Engineer: The target is a lipocalin-like domain-containing protein from Crocinitomicaceae: MKIIKYLAIGSVLIASTSLTSCKKEGCTDSAAINYDESAKKDDESCSFQGEAVIWYDESTSQSLTLGGSSTLKYYVDEVLIGSTDASVYWTGAPDCGANGSITVTKDLGNAKSKTFTYKVIDNLGFTVESGILNISANNCENLQISN

The starting minibinder is: SKLKRLESILNTIVSINLKVAAPLGTVVDAREAAGEILEKNKNKKKSKIYKKALKIYKILEKIQKKIKPIKEKLRKIIKELMRLIKQEKRRLAQ

Backbone model:
């Protein structure tokens, strides 16, 4: 019977294709939080994270406090991420995560950058500043606000 | 002098602005407190407490909306006066 002879050939072909998939797979992008230095083949599993710090200098602090602001609330995509006393300022951009800084960390998923909205509102209900915030993988975005 | 006149005007405007800022901050705090009561009772909108909180919230919101444009103008004037004073101080230091 001719049909029986062809079944054995099909089995050999299936077995040979499995041997070619022995390369170590993982995330090959060094900017990813799950980067695998030993991976030889990208498996599309890269996951990214980025940070931003929002800060202001003495001049902005003086303008805010003379204008009657006492506290600032910070929102990213309408989520409250922190607050500051308007009289407390930085002489230059702090590092992300610095003690007392307003730092936001965002999961970017498989993207290497994402755009978010931000809004800074004082205790009197005034918007001090608002706009867009672009956060990139393995980076600290520096956002200086002014009044 | 020009510097003394600018500083005198700034002091007057800051005094007026602070007299507006304190009650505005109180209005905002009270409105937010009413908003918390609304959120806690959002499934009981026919209750006395919800209806009273909503009436208070709307009154405070209206008051805030009337005061905010005035406060915004005062803030802008203060900012401009600070800029002019800084400029005049630099001129005199030359």
């Amino acid at each position: 019977m001719k049909i029986i002879k062809y079944l054995a050939i099909g089995s050999v072909l299936i077995a040979s294709t499995s041997l070619t998939s022995c390369k170590k797979e993982g995330c090959t992008d060094s900017a990813a939080i799950n980067y695998d230095e030993s991976a030889k083949k990208d498996d599309e599993s890269c996951s990214f994270q980025g940070e931003a710090v929002i800060w202001y200098d003495e001049s902005t602090s003086q303008s805010l406090t003379l204008g009657g602001s006492s506290t600032l609330k910070y929102y990213v995509d309408e989520v409250l991420i922190g607050s500051t006393d308007a009289s407390v300022y930085w002489t230059g951009a702090p590092d992300c995560g610095a003690n007392g800084s307003i730092t936001v960390t965002k999961d970017l998923g498989n993207a290497k950058s994402k755009t978010f909205t931000y809004k800074v509102i004082d205790n009197l209900g005034f918007t001090v500043e608002s706009g867009i915030l672009n956060i990139s993988a393995n980076n600290c975005e520096n956002l200086q606000i002014s009044n | 002098s020009k510097l003394k006149r600018l500083e005198s005007i700034l002091n007057t405007i800051v005094s007026i602005n602070l007299k507006v800022a304190a009650p505005l901050g109180t209005v905002v705090d009270a409105r937010e407190a009413a908003g918390e009561i609304l959120e806690k009772n959002k499934n009981k909108k026919k209750s006395k407490i919800y209806k009273k909180a909503l009436k208070i919230y709307k009154i405070l919101e209206k008051i805030q909306k009337k005061i905010k444009p005035i406060k915004e103008k005062l803030r802008k004037i203060i900012k401009e006066l600070m800029r002019l004073i800084k400029q005049e101080k630099r001129r005199l230091a030359q």

Analyst: Every structure and outcome here is a computed prediction, with no binding measurements behind it.

Engineer: Do the binder swaps E to Q at position 72 and M to V at position 82 raise, lower or preserve binding?

Analyst: They lower predicted binding. Binder E72 rests against target F126, and M82 against target Q62, S63 and L66. Valine may be too short for that patch, but the candidate has no reliable placement, and either swap could be responsible.

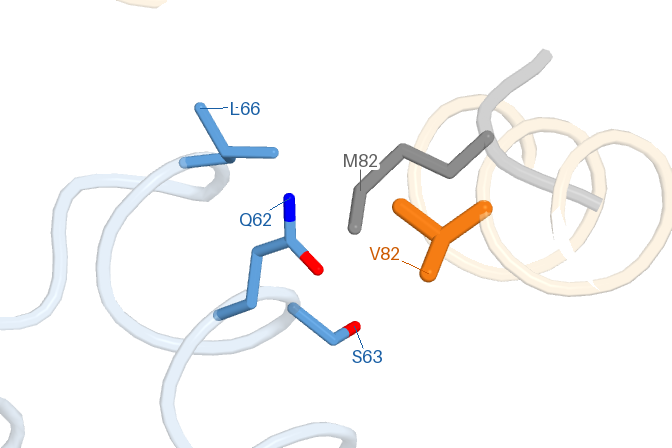
M to V at position 82 near target Q62, S63 and L66, with the old side chain gray, the new orange and target residues blue. In every panel, a dashed line is a polar contact in that particular model; the text follows the consensus of the predictions, so the two can differ.

Engineer: Would E to V at position 72 and K to R at position 79 hurt binding?

Analyst: Yes, they're predicted to hurt. The original residues meet target F126 and N147, respectively. Arginine keeps the charge while valine shortens the reach, but their contacts are uncertain.

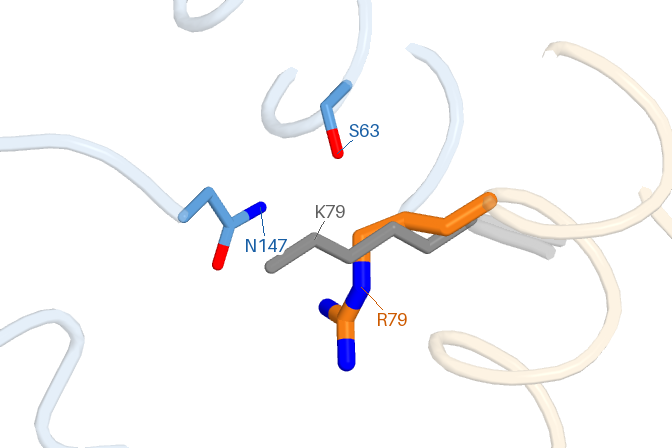
K to R at position 79, with target S63 and N147.

Engineer: Would you expect E to Q at position 32 and M to W at position 82 to loosen the hold?

Analyst: Yes, the modelled hold loosens. Binder E32 only grazes target K73. Tryptophan might crowd methionine's spot beside target L66, though no dependable pose confirms that.

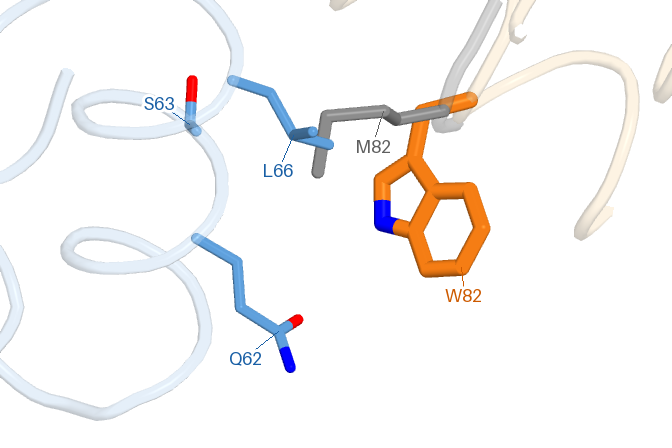
M to W at position 82, overlaid on the earlier design's pose, with target Q62, S63 and L66.

Engineer: With K to R at position 71 and R to V at position 75, is binding tightened or loosened?

Analyst: Seemingly neither, as modelled, so the starting design stays. Binder R71 keeps lysine's contacts with target G67 and F126, adding a hydrogen bond to S69, a salt bridge to D122 and packing against L124. Binder V75 brushes target G67, where arginine had no stable contact. However, binder L24 and K68 stop packing against target F126, perhaps offsetting the gains.

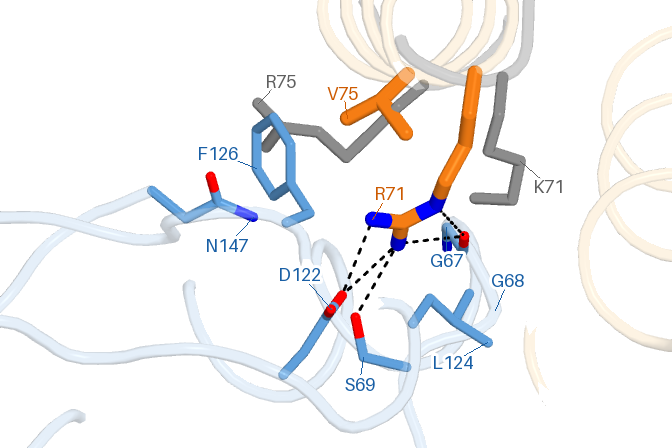
K to R at position 71 and R to V at position 75, with target G67, S69, D122, L124 and F126.

Engineer: Does the candidate with A to V at position 21 and E to I at position 72 lose affinity?

Analyst: Yes, predicted affinity falls. Binder A21 lightly touches target G68 and L124. Valine might crowd them, or isoleucine might suit target F126 less than glutamate does; the new arrangement is unresolved.

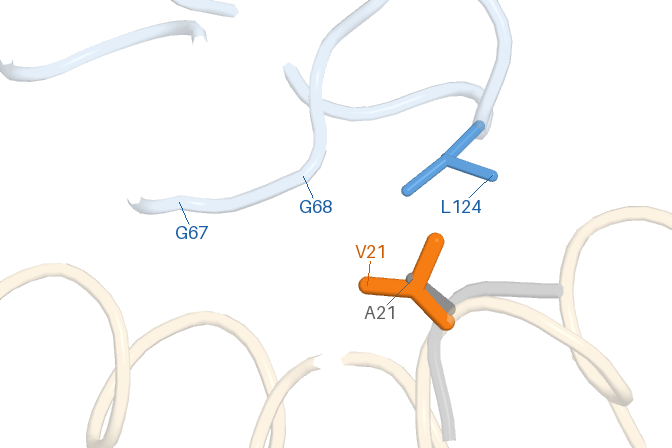
A to V at position 21, with target G67, G68 and L124.

Engineer: With L to F at position 24 and I to K at position 78, does it bind less well than the best design so far?

Analyst: Yes, less well, by prediction. Binder L24 lies against target L124 and F126, and I78 against target L66. Added bulk or charge could disturb these hydrophobic contacts, although the candidate's placement is uncertain.

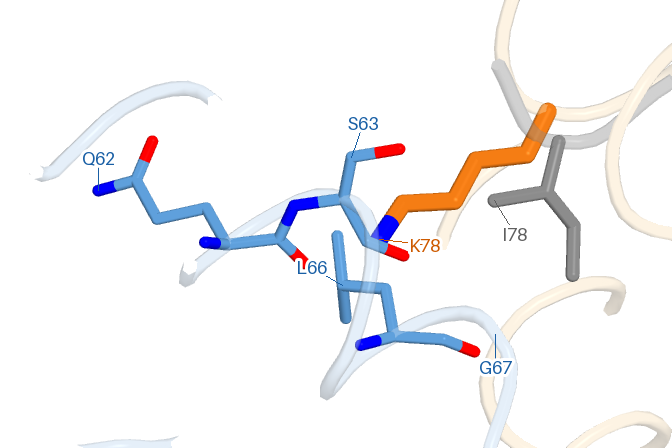
I to K at position 78, overlaid on the earlier design's pose, with target Q62, S63, L66 and G67.

Engineer: Do K to D at position 65 and M to L at position 82 raise, lower or preserve binding?

Analyst: They roughly preserve computed binding, and neither is kept. Binder K65 has no consistent target partner. Leucine may replace methionine's hydrophobic contact with target L66, but without a trustworthy pose that remains a guess.

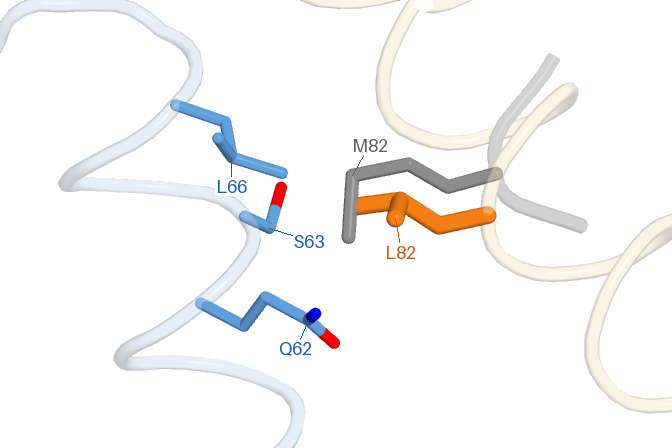
M to L at position 82, with target Q62, S63 and L66.

Engineer: Would L to F at position 24 and K to H at position 79 hurt binding?

Analyst: Yes, they're expected to hurt. Rings replace the flexible side chains meeting target L124, F126 and N147. They may fit less easily, but where they settle is unclear.

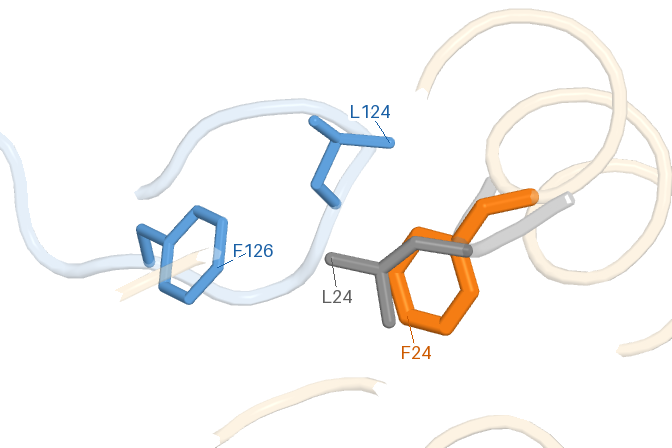
L to F at position 24, with target L124 and F126.

Engineer: Would you expect V to I at position 28 and E to Q at position 72 to loosen the hold?

Analyst: Yes, it loosens in the prediction. Binder V28 sits against target L124; the replacements cannot be placed reliably. Every candidate replacing binder E72 has fared worse, suggesting glutamate suits its place beside target F126, though a second swap always accompanies it.

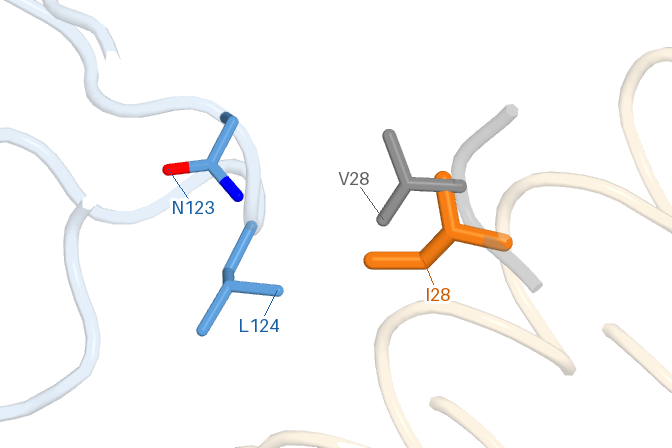
V to I at position 28, with target N123 and L124.

Engineer: With N to Q at position 17 and L to K at position 18, is binding tightened or loosened?

Analyst: Tightened, by the look of the prediction, and both carry forward. Binder N17 hydrogen-bonds to target G67's backbone; the longer glutamine bonds to L66's backbone and rests against G67. Binder position 18 loses its faint touch on target G68. Glutamine's reach may help, but neither swap is isolated.

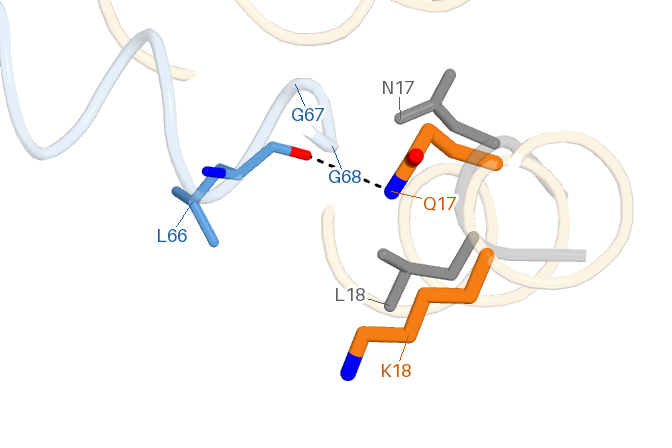
N to Q at position 17 and L to K at position 18, with target L66, G67 and G68.

Engineer: Does the candidate with G to E at position 25 and R to M at position 75 lose affinity?

Analyst: No, computed affinity is about the same, so neither is adopted. Binder E25 meets target L124 more fully than glycine does. Binder R75, which now forms a salt bridge with target D122, gives way to methionine packing against L64 and G67. Binder V14 and Q17 also gain contacts, so gains and losses may cancel.

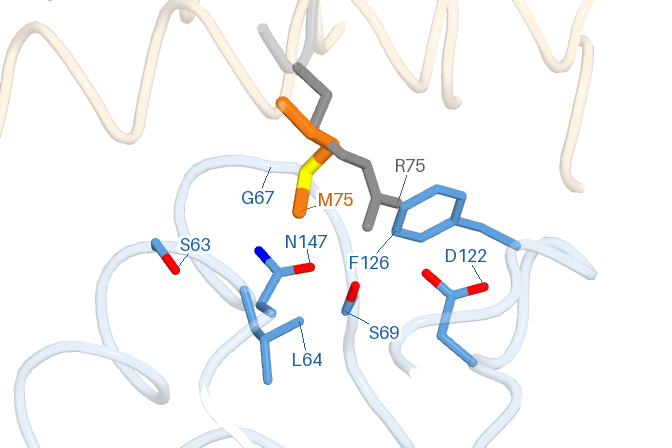
R to M at position 75, with target L64, G67 and D122.

Engineer: With I to K at position 78 alone, does it bind less well than the best design so far?

Analyst: Yes, predicted binding is far weaker, and no convincing pose remains. Binder I78 covers target L66, and a charged lysine is probably a poor partner for that hydrophobic side chain.

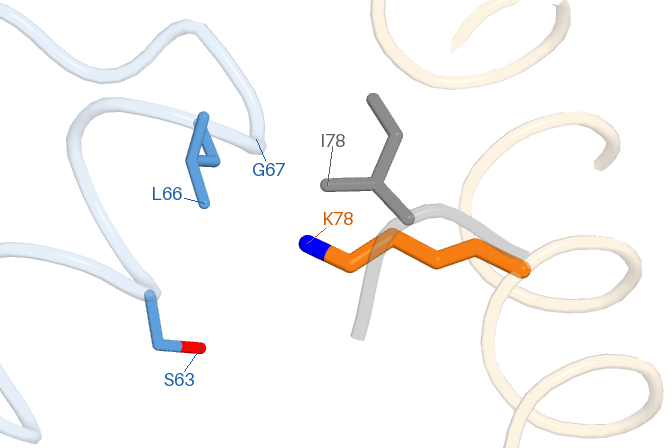
I to K at position 78, with target S63, L66 and G67.

Engineer: Do Q to E at position 17 and A to I at position 21 raise, lower or preserve binding?

Analyst: They lower it sharply, as modelled. Glutamate cannot donate a hydrogen bond to target L66's backbone as glutamine can, and isoleucine may crowd target L124, which alanine just grazes. With the new geometry uncertain, either could matter.

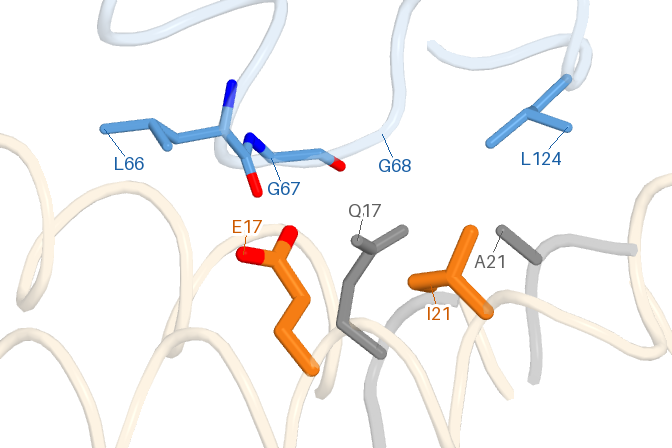
Q to E at position 17 and A to I at position 21, with target L66, G67, G68 and L124.

Engineer: Would A to G at position 30 and M to L at position 82 hurt binding?

Analyst: No, they're predicted to help, and both are kept. Binder position 30 has no stable target contact either way, and leucine meets target Q62, S63 and L66 as methionine does. Elsewhere, binder V14 gains packing against target L66, and binder R75 a hydrogen bond to target N147. The contacts don't reveal which swap is responsible.

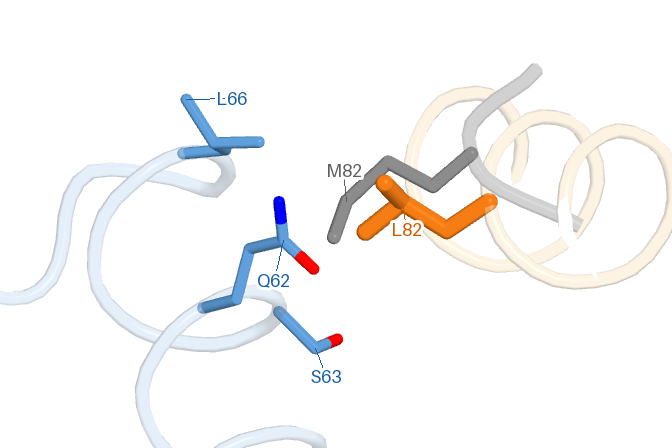
M to L at position 82, with target Q62, S63 and L66.

Engineer: Would you expect V to N at position 14 and L to V at position 24 to loosen the hold?

Analyst: Yes, the computed hold loosens greatly. Polar asparagine may suit target L66 poorly, while valine may fall short of leucine's target partners, L124 and F126. There is no reliable pose to check either idea.

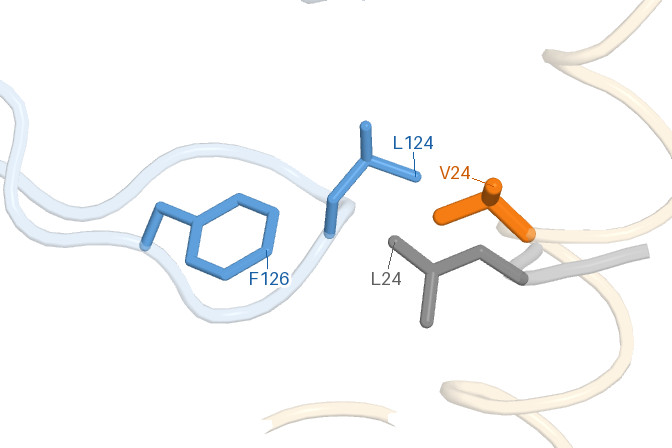
L to V at position 24, with target L124 and F126.

Engineer: With K to A at position 71, is binding tightened or loosened?

Analyst: Greatly tightened in the prediction, and the swap is kept. Alanine still touches target F126 but gives up lysine's hydrogen bond to G67's backbone. Binder Q17 shifts its bond from target L66 to G67, and binder A21 settles against target G68 and L124. Binder L24 loses target F126, and binder R75 its bond to target N147. Removing a long side chain may let the helices seat better.

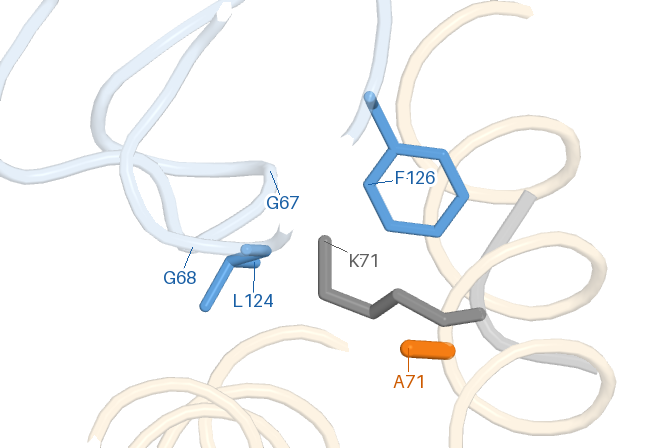
K to A at position 71, with target G67, G68, L124 and F126.

Engineer: Which design is best overall?

Analyst: The one carrying Q17, K18, G30, A71 and L82, predicted to bind far better than the start: SKLKRLESILNTIVSIQKKVAAPLGTVVDGREAAGEILEKNKNKKKSKIYKKALKIYKILEKIQKKIKPIAEKLRKIIKELLRLIKQEKRRLAQ

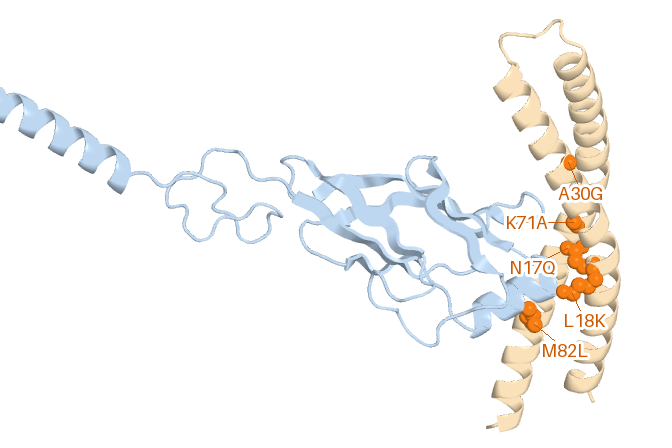
The final complex, with the target pale blue, the binder pale orange and side chains differing from the start as orange spheres.

Engineer: What does this target want from a binder?

Analyst: The predictions favor two helices covering target L66, L124 and F126 with aliphatic side chains. Binder V14, I78 and L82 meet target L66; binder A21, L24 and V28 meet target L124; and a small alanine at binder position 71 meets target F126.

Polar groups complete the modelled interface. Binder Q17 and K68 hydrogen-bond to the backbones of target G67 and G125, binder E32 and R75 form salt bridges with target K73 and D122, and binder E72 and K79 lie against target F126 and N147.

The clearest thing to avoid is lysine at binder position 78. Less certainly, since these come from paired swaps, the predictions disfavor replacing binder E72, resizing L24, enlarging A21, making position 14 polar or 17 acidic, and putting valine or tryptophan at 82.